Student: The target is a HEAT repeat domain-containing protein from a Clostridiaceae bacterium.

Target sequence: MFRITTEKIEKWKSKNNVDKILKAMNYKDSSIRLAAIKAAGTMKNEQLLNTLILFLRDDPDPTIRLNAAEALGKMGVARSQDHLAYVGENDTDEKVREKAMEATKEIIAKKMQTEE

Starting binder sequence: SKKEAEIKAQVSIYNILLKVLPILKEEIKERIVKYKQKLKDAQEAYAAGIDPEENKKLVAKNKRRVKSLYEQLAMAKGAIIETTAKKIATENQ

Modelled complex:
Amino acid sequence: MFRITTEKIEKWKSKNNVDKILKAMNYKDSSIRLAAIKAAGTMKNEQLLNTLILFLRDDPDPTIRLNAAEALGKMGVARSQDHLAYVGENDTDEKVREKAMEATKEIIAKKMQTEE
Amino acid sequence: SKKEAEIKAQVSIYNILLKVLPILKEEIKERIVKYKQKLKDAQEAYAAGIDPEENKKLVAKNKRRVKSLYEQLAMAKGAIIETTAKKIATENQ
Repeated sequence: MFRITTEKIEKWKSKNNVDKILKAMNYKDSSIRLAAIKAAGTMKNEQLLNTLILFLRDDPDPTIRLNAAEALGKMGVARSQDHLAYVGENDTDEKVREKAMEATKEIIAKKMQTEE
Repeated sequence: SKKEAEIKAQVSIYNILLKVLPILKEEIKERIVKYKQKLKDAQEAYAAGIDPEENKKLVAKNKRRVKSLYEQLAMAKGAIIETTAKKIATENQ
């Protein structure tokens, strides 16, 4: 049986192995999922972006939603901005709202810098 | 209705933008003050003959940074105006 460890996640991140990171984001162990979510935020990729947005919007665990918001802010892709803003106003968890608002600001700031 | 829920969701997005944009504007203003001082310091060091090649490069770098920050400030101010107008228009649908 194959086990995913945080050490493997770091290796896959450094090698830009998107498929392995995607599998880890859906792993049964929540600590492994969180590590994969954090790694995904450093790896600009459309499939990782889509998965992070789904976690932000739909995951019942506020810890997962909070980490998805942080990862999306670090990834900095403009398409996540409205999802983060909506969550920043409407999420039931105060810490998720705060992180999503912070991530929204981070993306807007990055857009202003890159439009030069 | 579905239309009403969609309008409320869009207004929610504008509400967050109107909370965030003024904070960003003030952060940009603070950076302008900082980098104007760094520019002034580099100009004075260059004029005094202190590390002239390095300080000439710092003058050019800080001039570009200050110009970029003023452009970002204008964008933040414009975004506040635009988002305010979009919120009002959306609320009146």

Everything said here about structure and binding is inferred by computation, not observed in an experiment.

The first step is I13G, on the binder's first helix. How does it fare?

Tutor: It comes out far behind the starting design in the prediction, so the start remains the current lead. There, the binder's Ile13 sits against the target's Asp82, Ala85 and Tyr86. With Gly13, the model no longer settles on a clear placement. A likely reason is that glycine has no side chain to fill that space, and it also tends to loosen a helix.

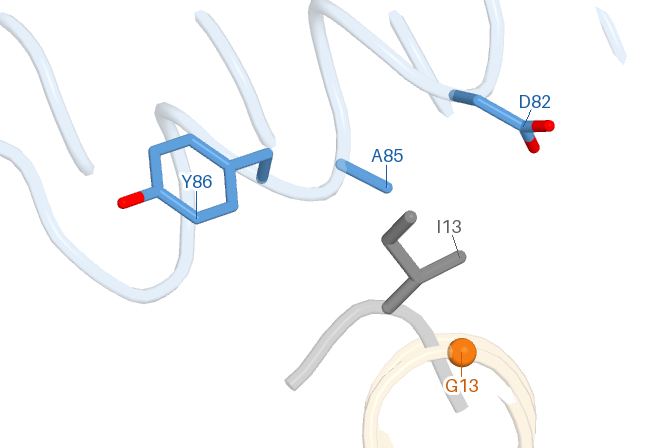
I13G in close-up, with the old side chain in gray, the new one in orange and the target's Asp82, Ala85 and Tyr86 in blue. Only one of the repeated predictions is pictured each time, with dashes for its possible hydrogen bonds; the description keeps to bonds found in a majority of the models.

Student: Next is E27W, further along the same helix. What does tryptophan do there?

Tutor: Predicted affinity decreases sharply, and the edit is dropped. In the current lead, the binder's Glu27 forms a salt bridge with the target's Lys105. Tryptophan has no charge to offer that lysine, which probably contributes to the drop. The variant has no reliable pose, so its own contacts can't be read.

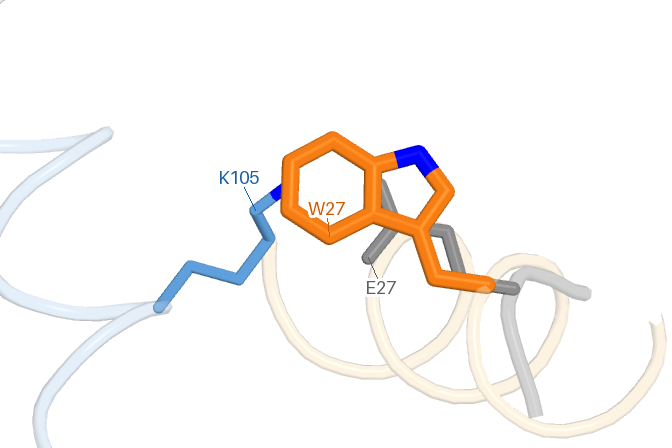
E27W laid onto the earlier design's pose, with the target's Lys105.

Student: What about S68T, on the binder's second helix? Both residues carry a hydroxyl.

Tutor: The modelled interaction gets weaker, plainly though not drastically, and Ser68 stays. Ser68 hydrogen-bonds to the target's Glu116, while Thr68 keeps no steady contact with the target. A separate hydrogen bond, from the binder's Ser12 to the target's Asn90, disappears as well. Threonine's extra bulk may disturb the fit, but the contacts alone don't settle it.

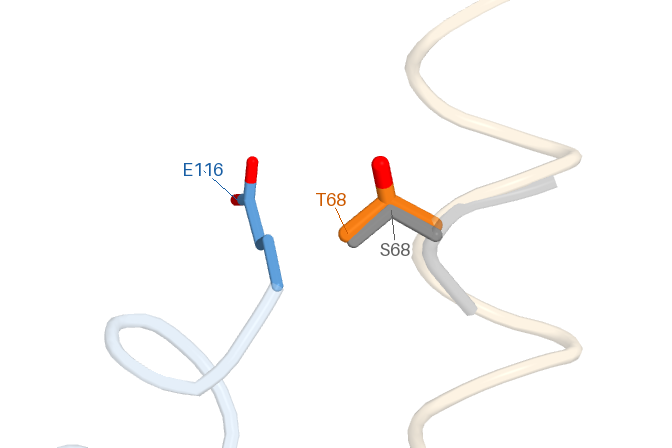
S68T in close-up, with the target's Glu116.

Student: Back on the first helix, the step is N15G. Does that position matter?

Tutor: It seems to: the variant lands far behind in the prediction, and the current lead is unchanged. Yet the binder's Asn15 makes only slight contact with the target's Glu89, so lost contact is a poor explanation. More likely, glycine makes the helix too flexible. No dependable pose emerges for the variant.

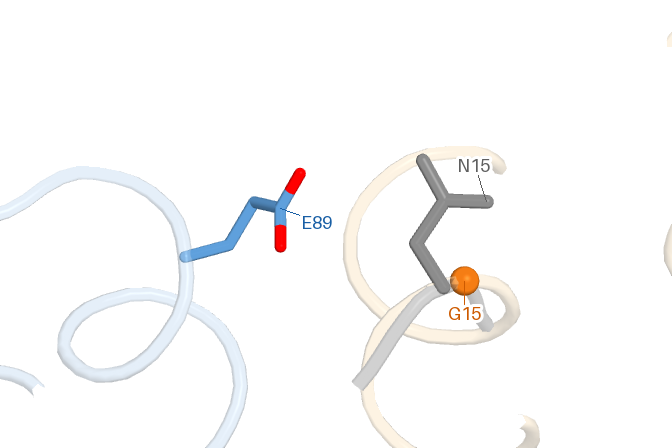
N15G in close-up, with the target's Glu89.

Student: Now A76F, on the second helix. It swaps a small side chain for a large aromatic one.

Tutor: This one comes out far behind too, and Ala76 is kept. The new Phe76 actually touches more of the target, meeting Ile108 as well as the Met112 that Ala76 already reached. But the binder's Leu24 loses its contacts with the target's Ala109 and Met112, and picks up Lys105 instead. Phenylalanine's size probably crowds Leu24 out of its place.

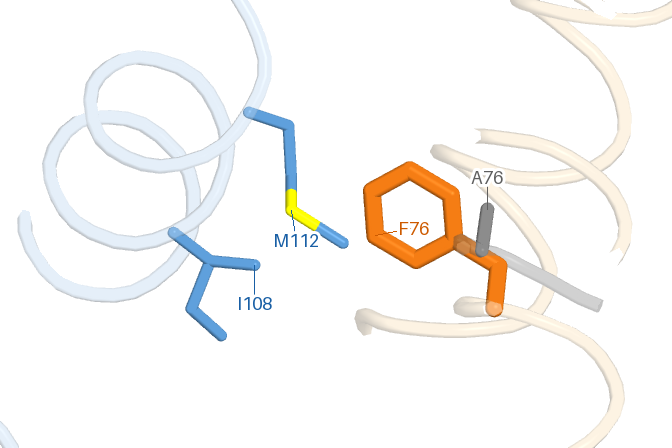
A76F in close-up, with the target's Ile108 and Met112.

Student: The next step is L17Y, on the first helix. What does the tyrosine change?

Tutor: The modelled interaction gets stronger, so L17Y is carried forward and becomes part of the current lead. Leu17 only grazes the target's Gln81, Thr104 and Ile108. Tyr17 packs against those three and Ala85, and hydrogen-bonds to Gln81 and Asp82. The binder's neighbouring Ile16 also gains contact with Thr104. Tyrosine offers both a broad ring and a polar hydroxyl, which plausibly suits this mixed surface.

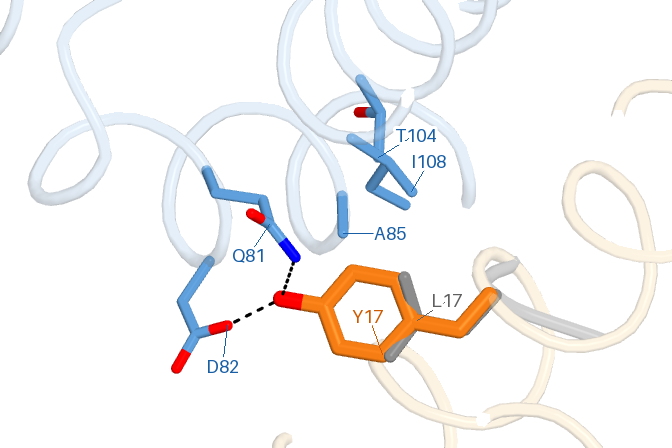
L17Y in close-up, with the target's Gln81, Asp82, Ala85, Thr104 and Ile108.

Student: The same position is edited again, with Y17Q. Glutamine can hydrogen-bond too, so is that enough?

Tutor: Not according to the prediction, where it falls far behind; Tyr17 stays. The hydrogen bonds to the target's Gln81 and Asp82 are gone, and so is the firm packing. Gln17 only skims Gln81, Asp82 and Ile108. The ring's bulk appears to matter here, not just the ability to hydrogen-bond.

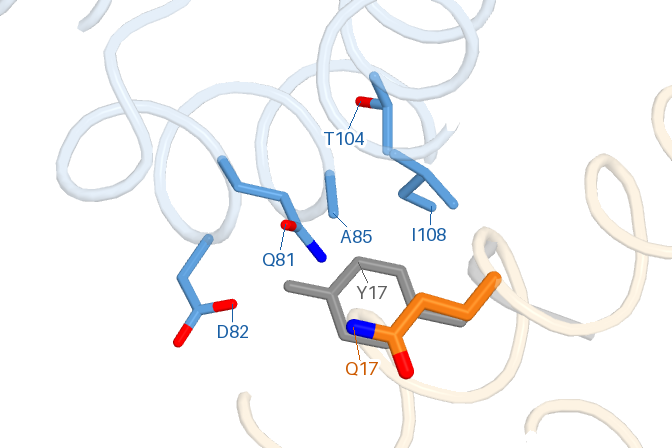
Y17Q in close-up, with the target's Gln81, Asp82, Ala85, Thr104 and Ile108.

Student: On the second helix, the step is E71L. What happens when that charge goes?

Tutor: Predicted affinity stays about level, so the current lead stands. The binder's Glu71 has no steady contact with the target, and Leu71 adds only a faint touch on the target's Glu116. With so little contact either way, a flat result is unsurprising.

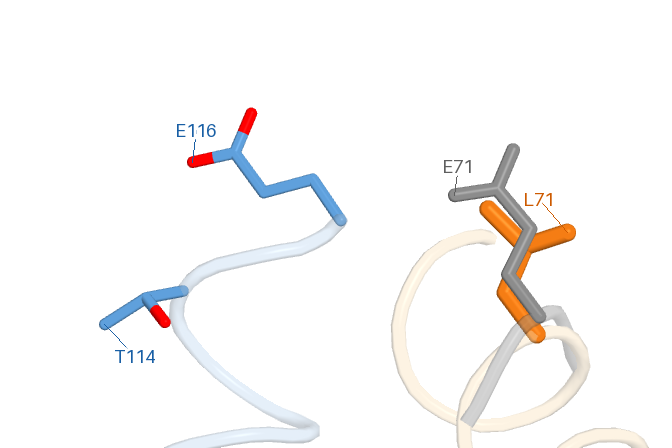
E71L in close-up, with the target's Thr114 and Glu116.

Student: Now I16M, right beside Tyr17. Both side chains are nonpolar, so does the swap register?

Tutor: It does: the variant comes out ahead in the prediction, and Met16 joins Tyr17 in the current lead. Met16 keeps Ile16's contacts with the target's Ala85, Gly88, Glu89 and Met101 but gives up Thr104. The binder's Lys19 also loses its packing on Met101. The contact list therefore doesn't explain the gain; methionine's longer, more flexible chain may simply fit better.

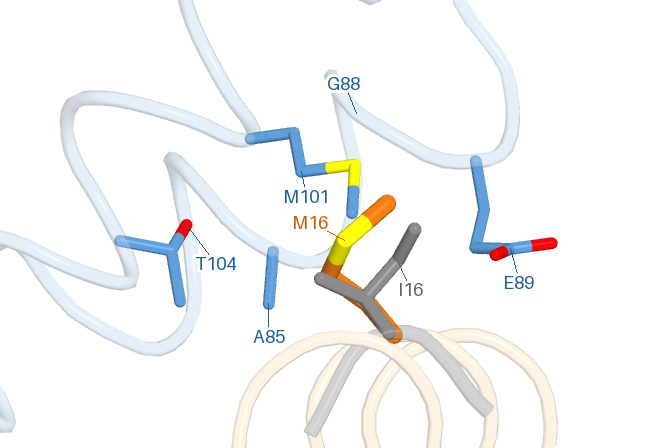
I16M in close-up, with the target's Ala85, Gly88, Glu89, Met101 and Thr104.

Student: The position is tried again with M16L. Does leucine do the same job?

Tutor: Just about. The two are level in the prediction, so Met16 is retained. Leu16 still packs on the target's Ala85, Gly88 and Met101, trading Glu89 for Thr104. Both are sizeable, flexible nonpolar side chains, which may be why the model hardly separates them.

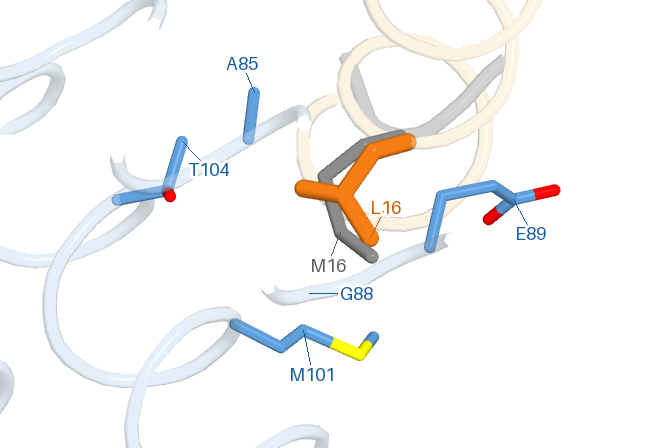
M16L in close-up, with the target's Ala85, Gly88, Glu89, Met101 and Thr104.

Student: And M16R, which puts a positive charge at that spot?

Tutor: The modelled interaction gets much weaker, and the edit is rejected. Met16 lies against a largely nonpolar patch that includes the target's Ala85 and Met101. A charged arginine is probably costly to bury there, even with the target's Glu89 nearby. The model gives no trustworthy placement for this variant.

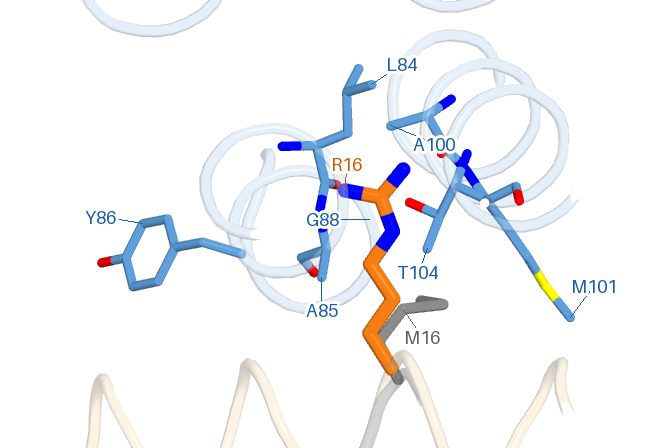
M16R laid onto the earlier design's pose, with the target's Leu84, Ala85, Tyr86, Gly88, Ala100, Met101 and Thr104.

Student: Position 76 returns with A76G. What does removing the small side chain do?

Tutor: Hardly anything: the prediction is about even, and Ala76 remains. Its packing on the target's Met112 shrinks to a light touch. The binder's Ser68, which hydrogen-bonds to the target's Thr114 in the current lead, loses that bond too. Alanine is so small that little packing is at stake.

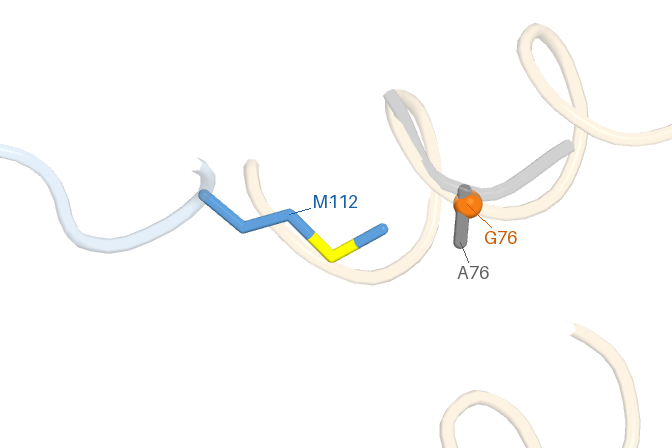
A76G in close-up, with the target's Met112.

Student: Near the start of the first helix, the step is A9W. Does a large ring find a partner?

Tutor: It finds one, yet predicted affinity is essentially unchanged and Ala9 is kept. Ala9 packs on the target's Tyr86; Trp9 does so too and adds Asp82, while the binder's Ser12 gains contact with Tyr86. Against that, Ser68 loses its hydrogen bond to Thr114. These changes may offset one another, but the contacts can't prove it.

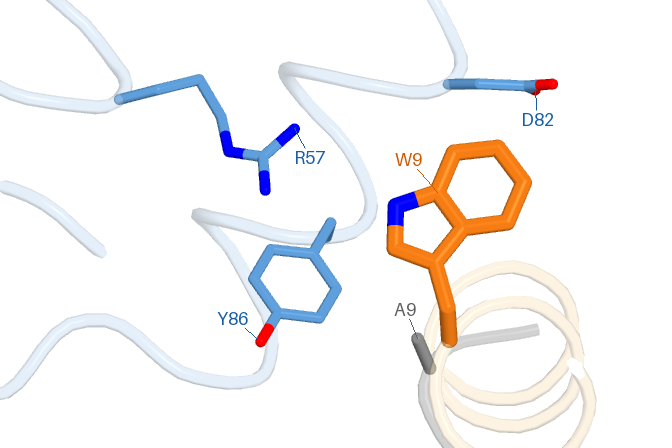
A9W in close-up, with the target's Arg57, Asp82 and Tyr86.

Student: What does M75L do, on the second helix?

Tutor: It draws level with the current lead, which doesn't change. Both Met75 and Leu75 pack on the target's Met112. One nonpolar side chain of similar size replaces another, so the match is easy to understand.

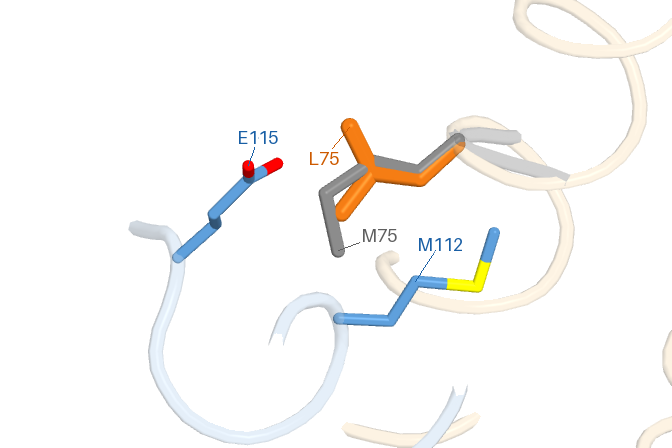
M75L in close-up, with the target's Met112 and Glu115.

Student: Then I28W, towards the far end of the first helix?

Tutor: No real difference in the prediction, and Ile28 stays. Ile28 barely reaches the target's Met112, whereas Trp28 packs on both Ala109 and Met112. Meanwhile, the binder's Ala76 loses its own contact with Met112. The large ring may be partly taking over a surface that was already covered.

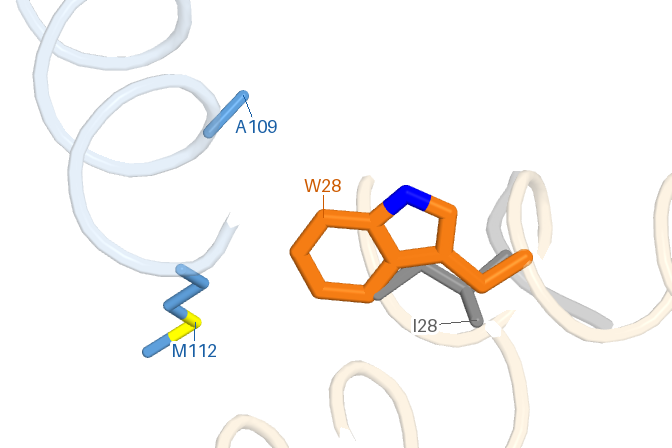
I28W in close-up, with the target's Ala109 and Met112.

Student: And I23V, a slight trim on the first helix?

Tutor: Predicted affinity holds steady, so Ile23 is kept. Ile23 only brushes the target's Met101 and Lys105, and Val23 still brushes Lys105. Ser68's hydrogen bond to Thr114 is lost again, without a visible penalty. A small trim at a lightly used position plausibly costs little.

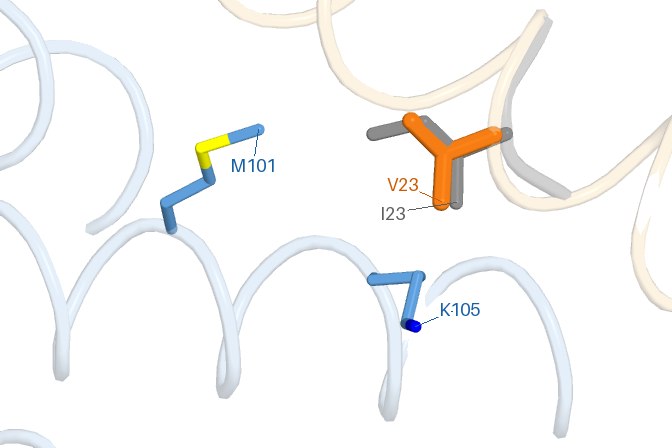
I23V in close-up, with the target's Met101 and Lys105.

Student: Which design finishes as the overall best?

Tutor: The one carrying L17Y and I16M together. It comes out far ahead of the starting design in the prediction.

Final binder sequence: SKKEAEIKAQVSIYNMYLKVLPILKEEIKERIVKYKQKLKDAQEAYAAGIDPEENKKLVAKNKRRVKSLYEQLAMAKGAIIETTAKKIATENQ

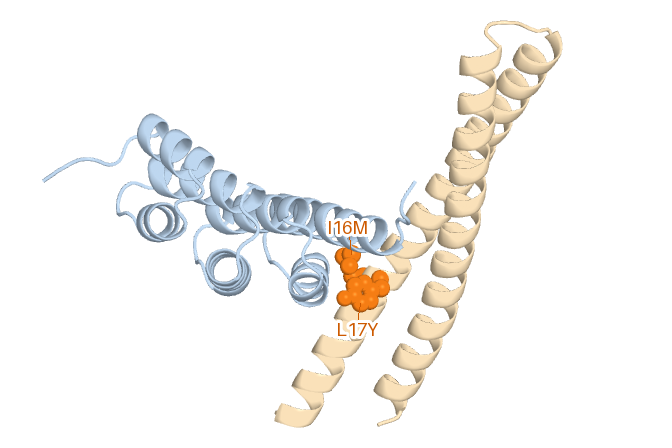
The whole final complex, with the target in pale blue, the binder in pale orange and the side chains that differ from the start, Met16 and Tyr17, as orange spheres.

Student: So what does this target want from a binder?

Tutor: The predictions favor a first helix that carries most of the interface. At position 17, they favor tyrosine, which combines a ring with hydrogen bonding to the target's Gln81 and Asp82; leucine and glutamine both trail it. At 16, they favor a flexible nonpolar side chain, methionine or leucine, over isoleucine, and strongly disfavor arginine.

Ile13 is worth keeping against Asp82, Ala85 and Tyr86, and glycine is best avoided at both 13 and 15. Glu27 suits the target's Lys105, although tryptophan is the only alternative tried. Lys19, which pairs with the target's Glu89, and Leu24, which packs near Met112, look useful but are never edited themselves.

On the second helix, position 76 should stay small: alanine and glycine score alike, while phenylalanine is heavily penalized. Serine is preferred to threonine at 68, but the reason is uncertain, since its hydrogen bond vanishes in several variants that hold level. Positions 9, 23, 28, 71 and 75 tolerate the single edits tried, so they offer freedom rather than a clear route to stronger predicted binding.